User: How does a nanobody grip a surface where greasy side chains and exposed backbone lie among acids and histidines? That is the problem at this largely helical site on a maleylpyruvate isomerase family protein from a Chloroflexota bacterium.

Target: MGSRAESLADKFEQAVAEFASTIERIPDEKWSAKGGSEGWTVAGVAQHVSGQFPLEMQYITAAAESKPMPSYSWDDINGMNESRAEKNSSASKADVLRELHEGAASTAAYVRGLSDEQLERTAALALAGGASVSAQQLIEGGVLIDHVLGHMKSLPS

Starting binder: QVQLVESGGGLVQAGGSLRLSCAASGSTFSSFSQGWYRQAPGKQRDFLAVISRTGFTIYADSVKGRFTISRDNAKNTAYLQMNSLKVEDTAVYYCAAGFVFTDLGLYWGQGTQVTVSS

Modelled complex:
Amino acid sequence: MGSRAESLADKFEQAVAEFASTIERIPDEKWSAKGGSEGWTVAGVAQHVSGQFPLEMQYITAAAESKPMPSYSWDDINGMNESRAEKNSSASKADVLRELHEGAASTAAYVRGLSDEQLERTAALALAGGASVSAQQLIEGGVLIDHVLGHMKSLPS
Amino acid sequence: QVQLVESGGGLVQAGGSLRLSCAASGSTFSSFSQGWYRQAPGKQRDFLAVISRTGFTIYADSVKGRFTISRDNAKNTAYLQMNSLKVEDTAVYYCAAGFVFTDLGLYWGQGTQVTVSS
């Protein structure tokens, strides 16, 4: 029963609910058009968020559970992001929403179960030259909550 | 479109200080994490520092205590204050932006030269 973990999971779930609501309001004619600052279609941006939870969880679990952190370079990350955005440039809204809700549910459940000790655990982040980052930092601004909120602001309306 | 423009580079003697600026054009600066990297001739681009949207910071060990990253959302600008400069700090310095640390390579500036003389 970590009140910090509960608060973080609640913030994440709220961000996801706002993202889902934003997607639902986007007109069909805008969905497959380019629209965001990312240079991808609206569908591609939305799927980038809905499909990223497994990678984001690798970073979070590495810190919280003392597991190996992903060692991707910037070139690796950029290449994966561009490839997925291209492949998903016409992803259906229904598929994105289903993927979003399923991924968010399992991610929120994991975060909600973390102890204060697990939240404070750190791991070396290759993207930051090996600097230590905590699980709480990754959840709030490193990979999870701010990712949803940031990409949401790039979507139409 | 987001464009990042670095400024503040130049020639400085060892032990001196410089402040780099990264001005962002576009409407989403307050949503970004802002990072700084550098690249010396013949070397890979090295991470220096990042500041999240909400203000928490991470520094590479090589610059901890000497460099300070900050941001001014009202001016759409991030800063890198570099103190106690050493000859090995000579490099082209790049700012980068993304929404989170795994997105920092979304945008890059063109770079600004910093040269530290002994």

Advisor: It has to cover nonpolar patches while finding partners for the polar groups it buries. Every structure and outcome here is a computed prediction, with nothing measured in a lab. Each trial is compared with the parent, the best design so far. Mutations are always in the binder, and numbering is sequential along each chain, not an antibody scheme.

User: What does p.Phe101Tyr do in CDR3?

Advisor: It is predicted to be harmless, but without a gain the parent stays. The ring leaves target Leu125, and its backbone hydrogen bond moves from target Gly142 to Gly141. Binder Thr102 now bonds to Gly142, which may compensate.

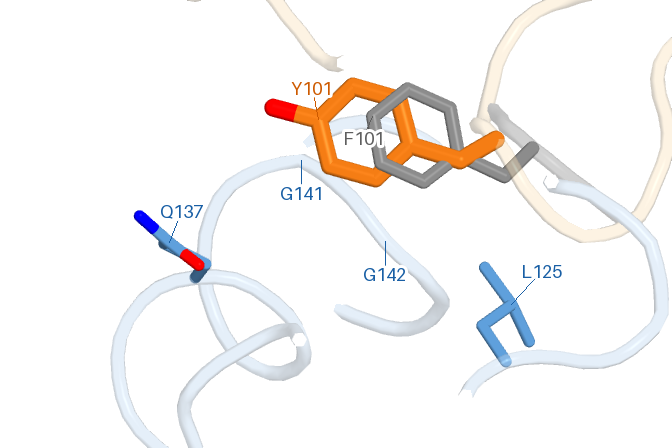
The p.Phe101Tyr site, with the old side chain gray, the new one orange, and target Leu125, Gly141 and Gly142 blue. Each close-up shows one of several predicted models, with close polar atoms joined by dashes; the discussion ignores those that don't recur across predictions.

User: And p.Phe101Gln with p.Tyr59Phe in CDR2?

Advisor: The pair is predicted to be harmful and is dropped. Binder position 59 only grazes target Ala131 either way. Gln101 loses the packing against target Leu125 and the backbone bond to Gly142, suggesting that a polar amide substitutes poorly, though neither mutation is tested alone.

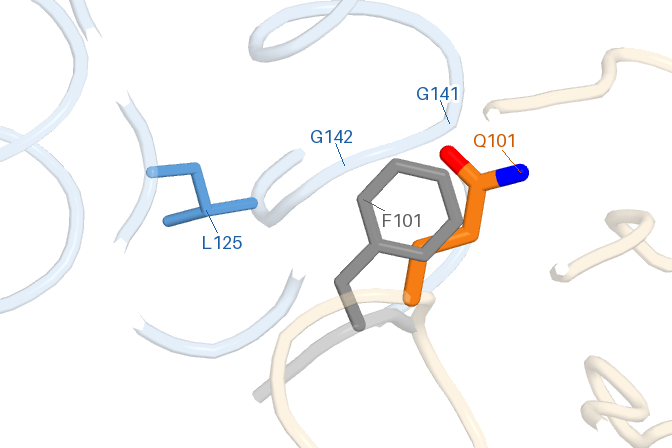
The p.Phe101Gln site with target Leu125, Gly141 and Gly142.

User: What about p.Phe99Arg in CDR3?

Advisor: This is predicted to be harmless, and the parent stands. Phenylalanine lies against target Gly150 and His151. Arginine keeps the His151 contact, forms a salt bridge to target Glu38 and hydrogen-bonds to Ser154, apparently an even trade of packing for polar bonds.

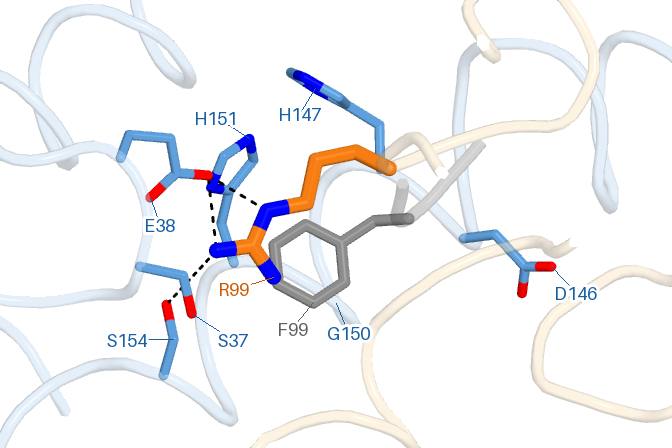
The p.Phe99Arg site with target Glu38, Gly150, His151 and Ser154.

User: How does p.Arg53Phe fare in CDR2?

Advisor: It too is predicted to be harmless and is not kept. The salt bridge to target Asp146 gives way to packing across Asp146, Leu149, Gly150 and Lys153, while binder Thr54 bonds to the acid. The positive charge seems replaceable.

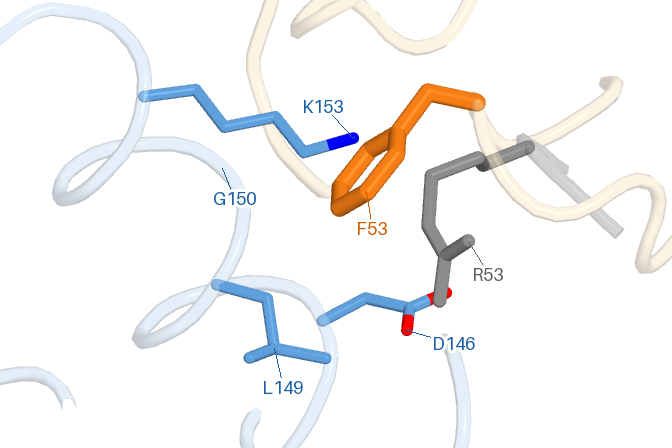
The p.Arg53Phe site with target Asp146, Leu149, Gly150 and Lys153.

User: What of p.Tyr59Leu with p.Phe101Met?

Advisor: Together they are predicted to be harmless, leaving the parent in place. Binder Leu59 still only brushes target Ala131. Met101 preserves the contacts with target Leu125 and Gly142, including the backbone bond, and reaches Leu127 and Ala128. A flexible hydrophobic chain can apparently stand in for the ring.

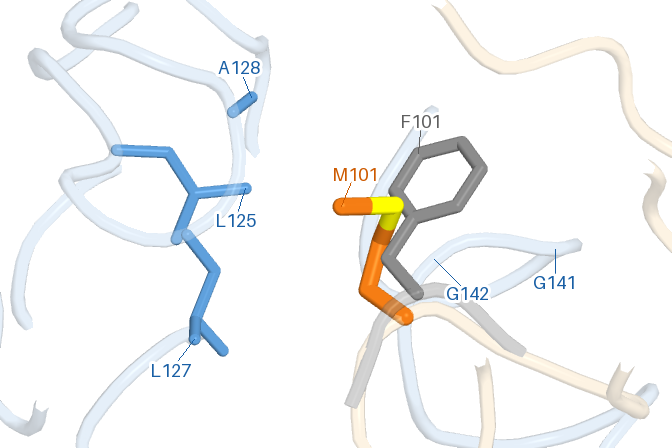
The p.Phe101Met site with target Leu125, Leu127, Ala128 and Gly142.

User: And p.Thr54Ser in CDR2 with p.Leu104Ser in CDR3?

Advisor: This trial is predicted to be helpful and supplies the new parent. Both old side chains hardly reach the target. In a shifted pose, Ser54 hydrogen-bonds to target Glu140 and Ser104 to target Asn78. Small residues may suit these polar neighbours, but the credit cannot be divided.

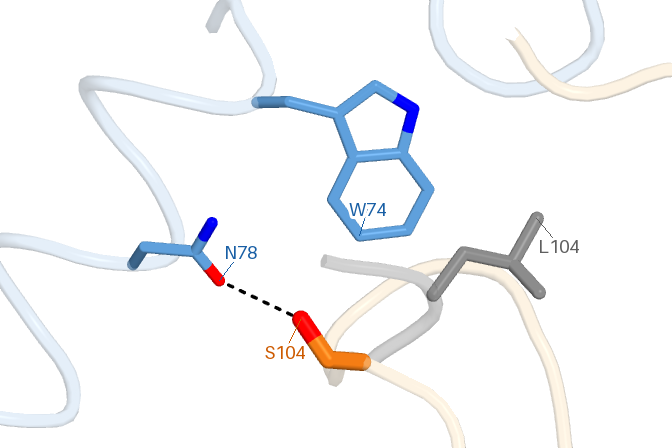
The p.Leu104Ser site with target Trp74 and Asn78.

User: What happens with p.Arg53His and p.Phe101Tyr?

Advisor: They are predicted to be harmful and are discarded. His53 swaps the salt bridge for hydrogen bonds to the backbone of target Asp146 and Gly150. Tyr101 meets target Val143 but loses Leu125, Ala128 and the Gly142 bond. That loss may matter, although tyrosine alone is tolerated in the starting design.

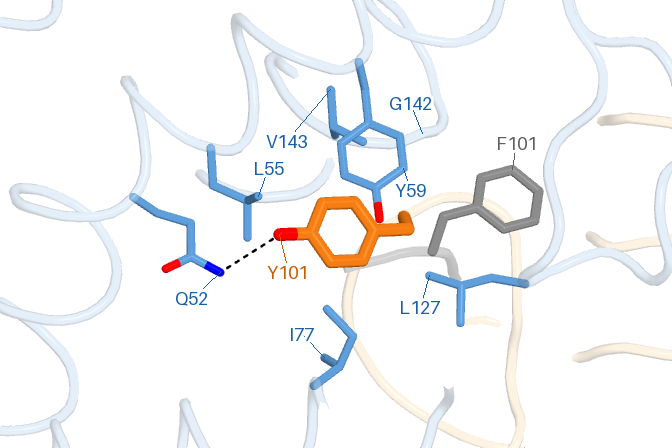
The p.Phe101Tyr site with target Leu127, Gly142 and Val143.

User: How about p.Gly105Lys in CDR3?

Advisor: Lysine is predicted to be harmless and is not adopted. It rests against target Trp74, where glycine has no lasting contact. Meanwhile binder Phe32 and Phe56 lose some packing, perhaps cancelling the benefit.

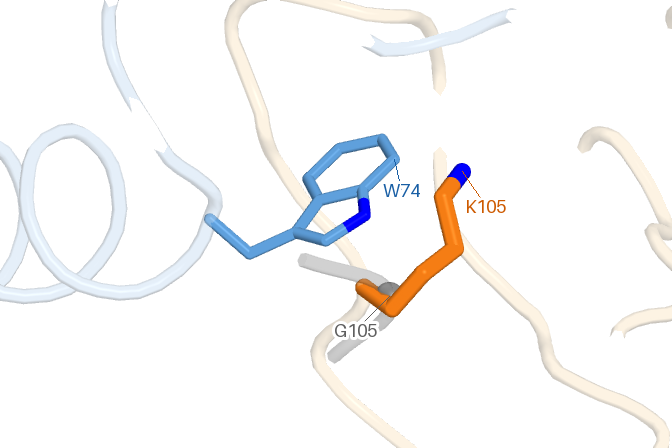
The p.Gly105Lys site with target Trp74, the parent overlaid on the new pose.

User: And p.Ser33Asp in CDR1?

Advisor: It is predicted to be very harmful, so serine stays. Ser33 sits just within reach of target Asp146, and aspartate puts two negative charges together. The pose shifts and binder Arg53 loses its salt bridge, consistent with repulsion.

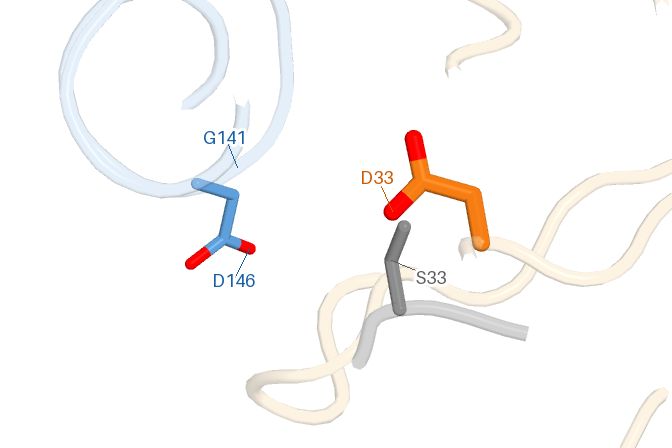
The p.Ser33Asp site with target Gly141 and Asp146.

User: What about p.Ser31Arg in CDR1 with p.Asp103Asn in CDR3?

Advisor: This pair is also predicted to be very harmful and is rejected. Arg31 turns a faint contact with target Lys153 into packing and a hydrogen bond. However, Asp103 bonds to target His48, Asn81, His147 and His151, whereas Asn103 keeps none of those bonds, and the pose moves. Replacing a charged acceptor with a neutral amide is the likelier cause, though it is not isolated.

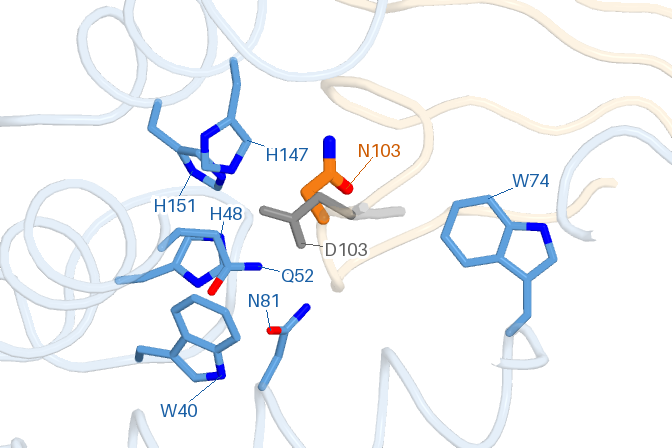
The p.Asp103Asn site with target His48, Asn81, His147 and His151.

User: What comes of p.Ile58His in CDR2 with p.Gly98Lys in CDR3?

Advisor: The combination is predicted to be very harmful, and the parent remains. Ile58 normally lies against target Val133 and Gln137, while Gly98 has no stable contact. The variant cannot be placed reliably, so its contacts offer no explanation.

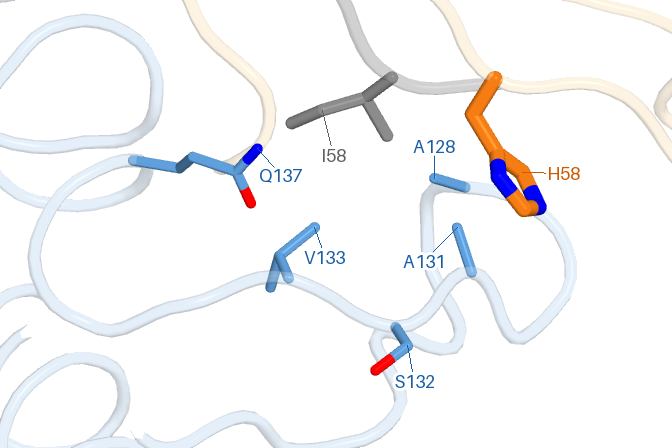
The p.Ile58His site with target Val133 and Gln137.

User: And p.Tyr107Ser in CDR3?

Advisor: Serine is predicted to be harmful here, so tyrosine is retained. The ring leans on target Ser37, and the replacement seems too short to reach. Binder Phe32, Ile58 and Leu106 lose contacts as well.

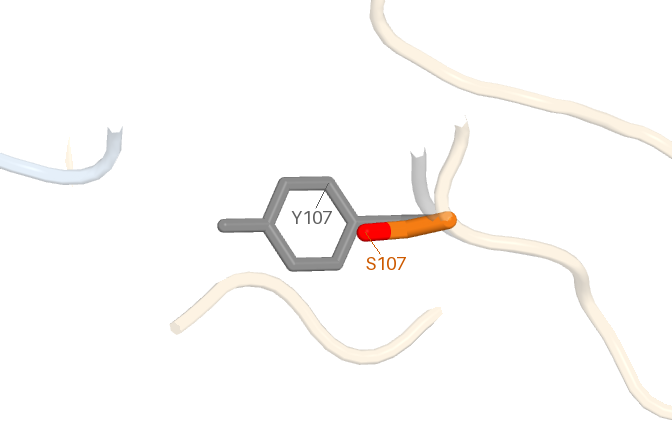
The p.Tyr107Ser site, the parent overlaid on the new pose, with no target residue near enough to draw.

User: How do p.Arg53Lys and p.Tyr59Gln fare?

Advisor: They are predicted to be harmful and are left behind. Lys53 touches target Asp146 without arginine's salt bridge, and binder position 59 remains marginal beside target Ala131. Since Phe53 loses that bridge harmlessly, the cause may include Gln59 or the packing lost by binder Phe32 and Phe56.

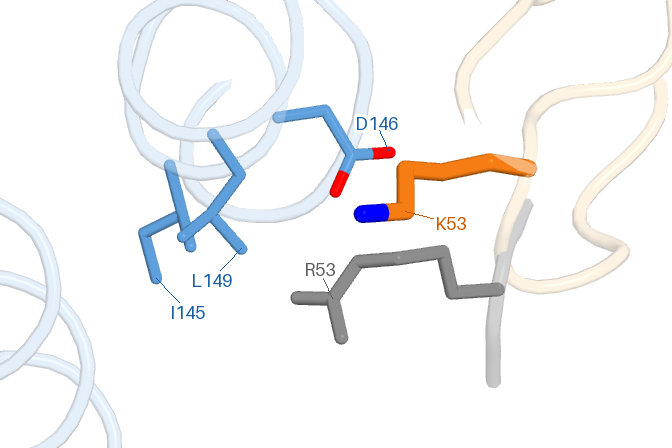
The p.Arg53Lys site with target Ile145, Asp146 and Leu149.

User: What about p.Arg53Ile with p.Phe56Val, both in CDR2?

Advisor: These are predicted to be very helpful, and both enter the parent. Ile53 gives up the salt bridge and packs against target Asp146 and Leu149. Val56 keeps the ring's contacts with target Gln137 and Gly141, though not Glu140. Binder Ser52 and the Ser54 backbone now hydrogen-bond to Asp146. The smaller side chains may jointly let the loop settle against the target.

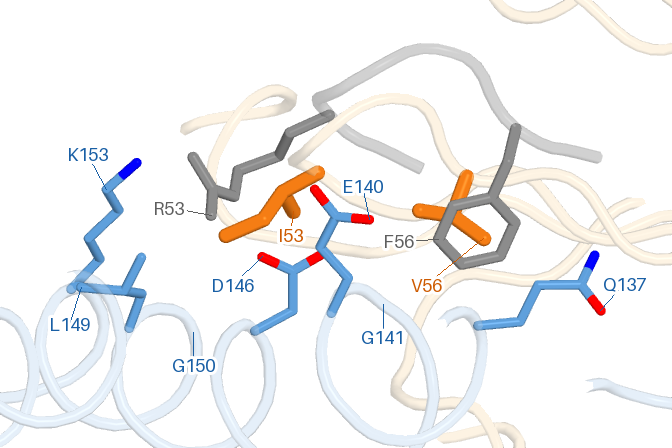
The p.Arg53Ile and p.Phe56Val sites with target Gln137, Gly141, Asp146 and Leu149.

User: And p.Ile58Asp?

Advisor: That is predicted to be very harmful, so isoleucine stays. No reliable pose emerges. Ile58 covers target Val133, and a charge would plausibly be costly against that nonpolar side chain.

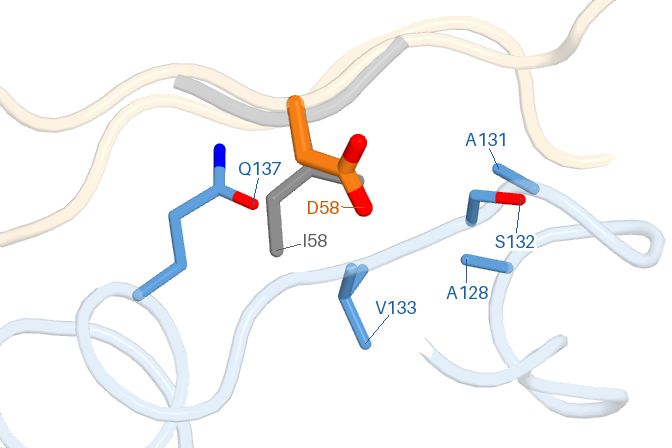
The p.Ile58Asp site with target Val133 and Gln137, the variant overlaid on the parent's pose.

User: What does p.Phe32Asn do in CDR1?

Advisor: It is predicted to be harmless and is not carried forward. In this parent Phe32 merely skims target Ser37, and asparagine makes no persistent contact, so there is probably little to lose.

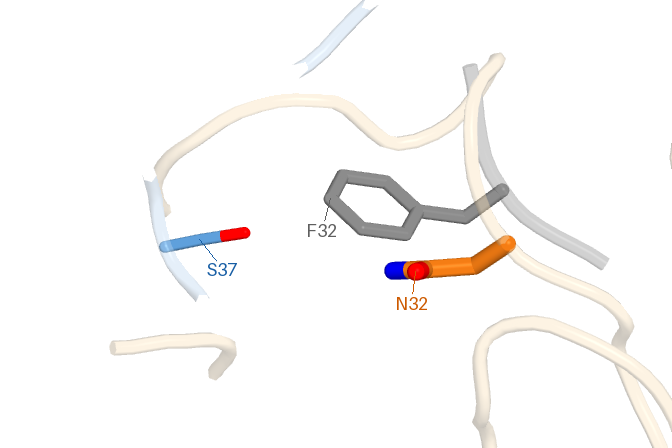
The p.Phe32Asn site with target Ser37.

User: How about p.Ile53Val with p.Phe101Tyr?

Advisor: Together they are predicted to be very harmful, and neither is kept. Val53 touches target Asp146 but no longer Leu149. Tyr101 leaves target Leu125 and Leu127 and bonds to the Gln137 backbone, while binder Asp103 loses its bond to target His48. Reduced hydrophobic packing in either loop could contribute.

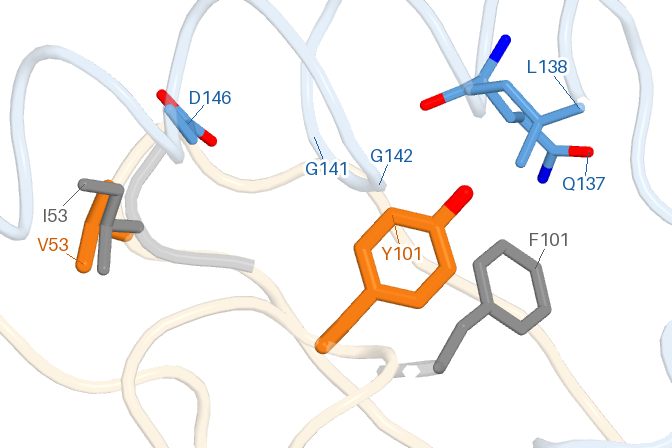
The p.Ile53Val and p.Phe101Tyr sites with target Gln137, Gly142 and Asp146, the parent overlaid on the new pose.

User: And p.Ser104Gly?

Advisor: Glycine is predicted to be helpful and joins the parent. Ser104 by now only grazes target Asn78. Gly104 lightly touches target Trp74, Ile77, Asn78 and Asn81, and the backbone of binder Gly105 gains a hydrogen bond to Asn78. Glycine's small size and flexibility may permit that approach.

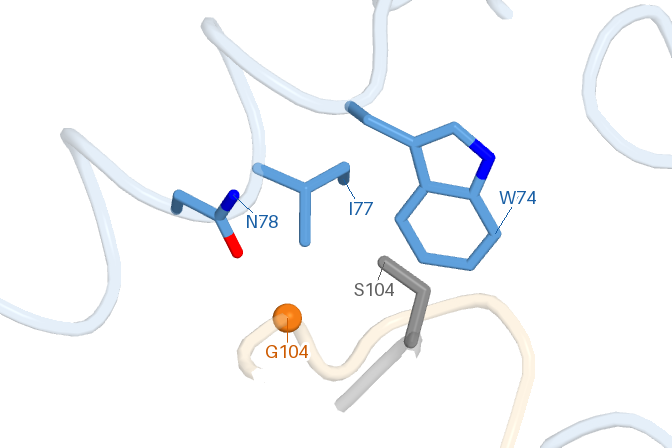
The p.Ser104Gly site with target Trp74, Ile77 and Asn78.

User: Which design is best overall?

Advisor: The one carrying p.Arg53Ile, p.Thr54Ser, p.Phe56Val and p.Leu104Gly relative to the start. It is predicted to be far better than the starting binder, with a confidently modelled interface.

Final binder: QVQLVESGGGLVQAGGSLRLSCAASGSTFSSFSQGWYRQAPGKQRDFLAVISISGVTIYADSVKGRFTISRDNAKNTAYLQMNSLKVEDTAVYYCAAGFVFTDGGLYWGQGTQVTVSS

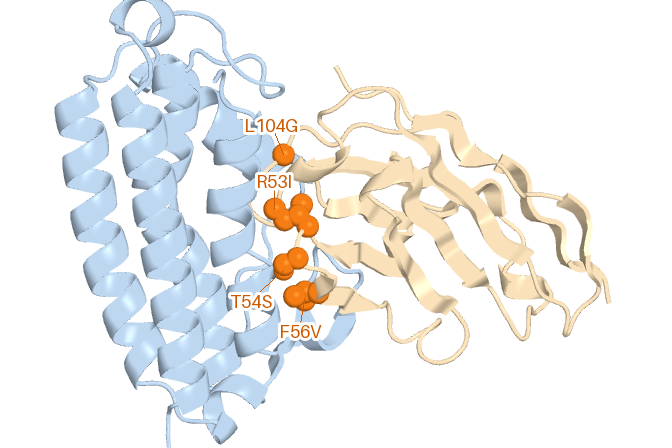
The final complex, with the target pale blue, the binder pale orange, and side chains that differ from the start as orange spheres.

User: What does this target want from a binder?

Advisor: In CDR3, the predictions favor Val100 against target Val143 and His147, a hydrophobic residue at 101 against target Leu125 and Leu127, and Asp103 facing target His48, His147 and His151. Phenylalanine serves at 101, and methionine appears tolerable. They also favor glycine at 104 and tyrosine at 107, while 99 accepts phenylalanine or arginine.

In CDR2, they favor Ile53 together with Val56, serines at 52 and 54 bonding to target Asp146, and Ile58 on target Val133.

They disfavor aspartate at binder positions 33 and 58, and serine at 107. On evidence from paired mutations only, they also argue against neutralizing Asp103 or placing glutamine at 101. Tyrosine at 101 is a risk, harmless alone but harmful in both pairings with a change at 53.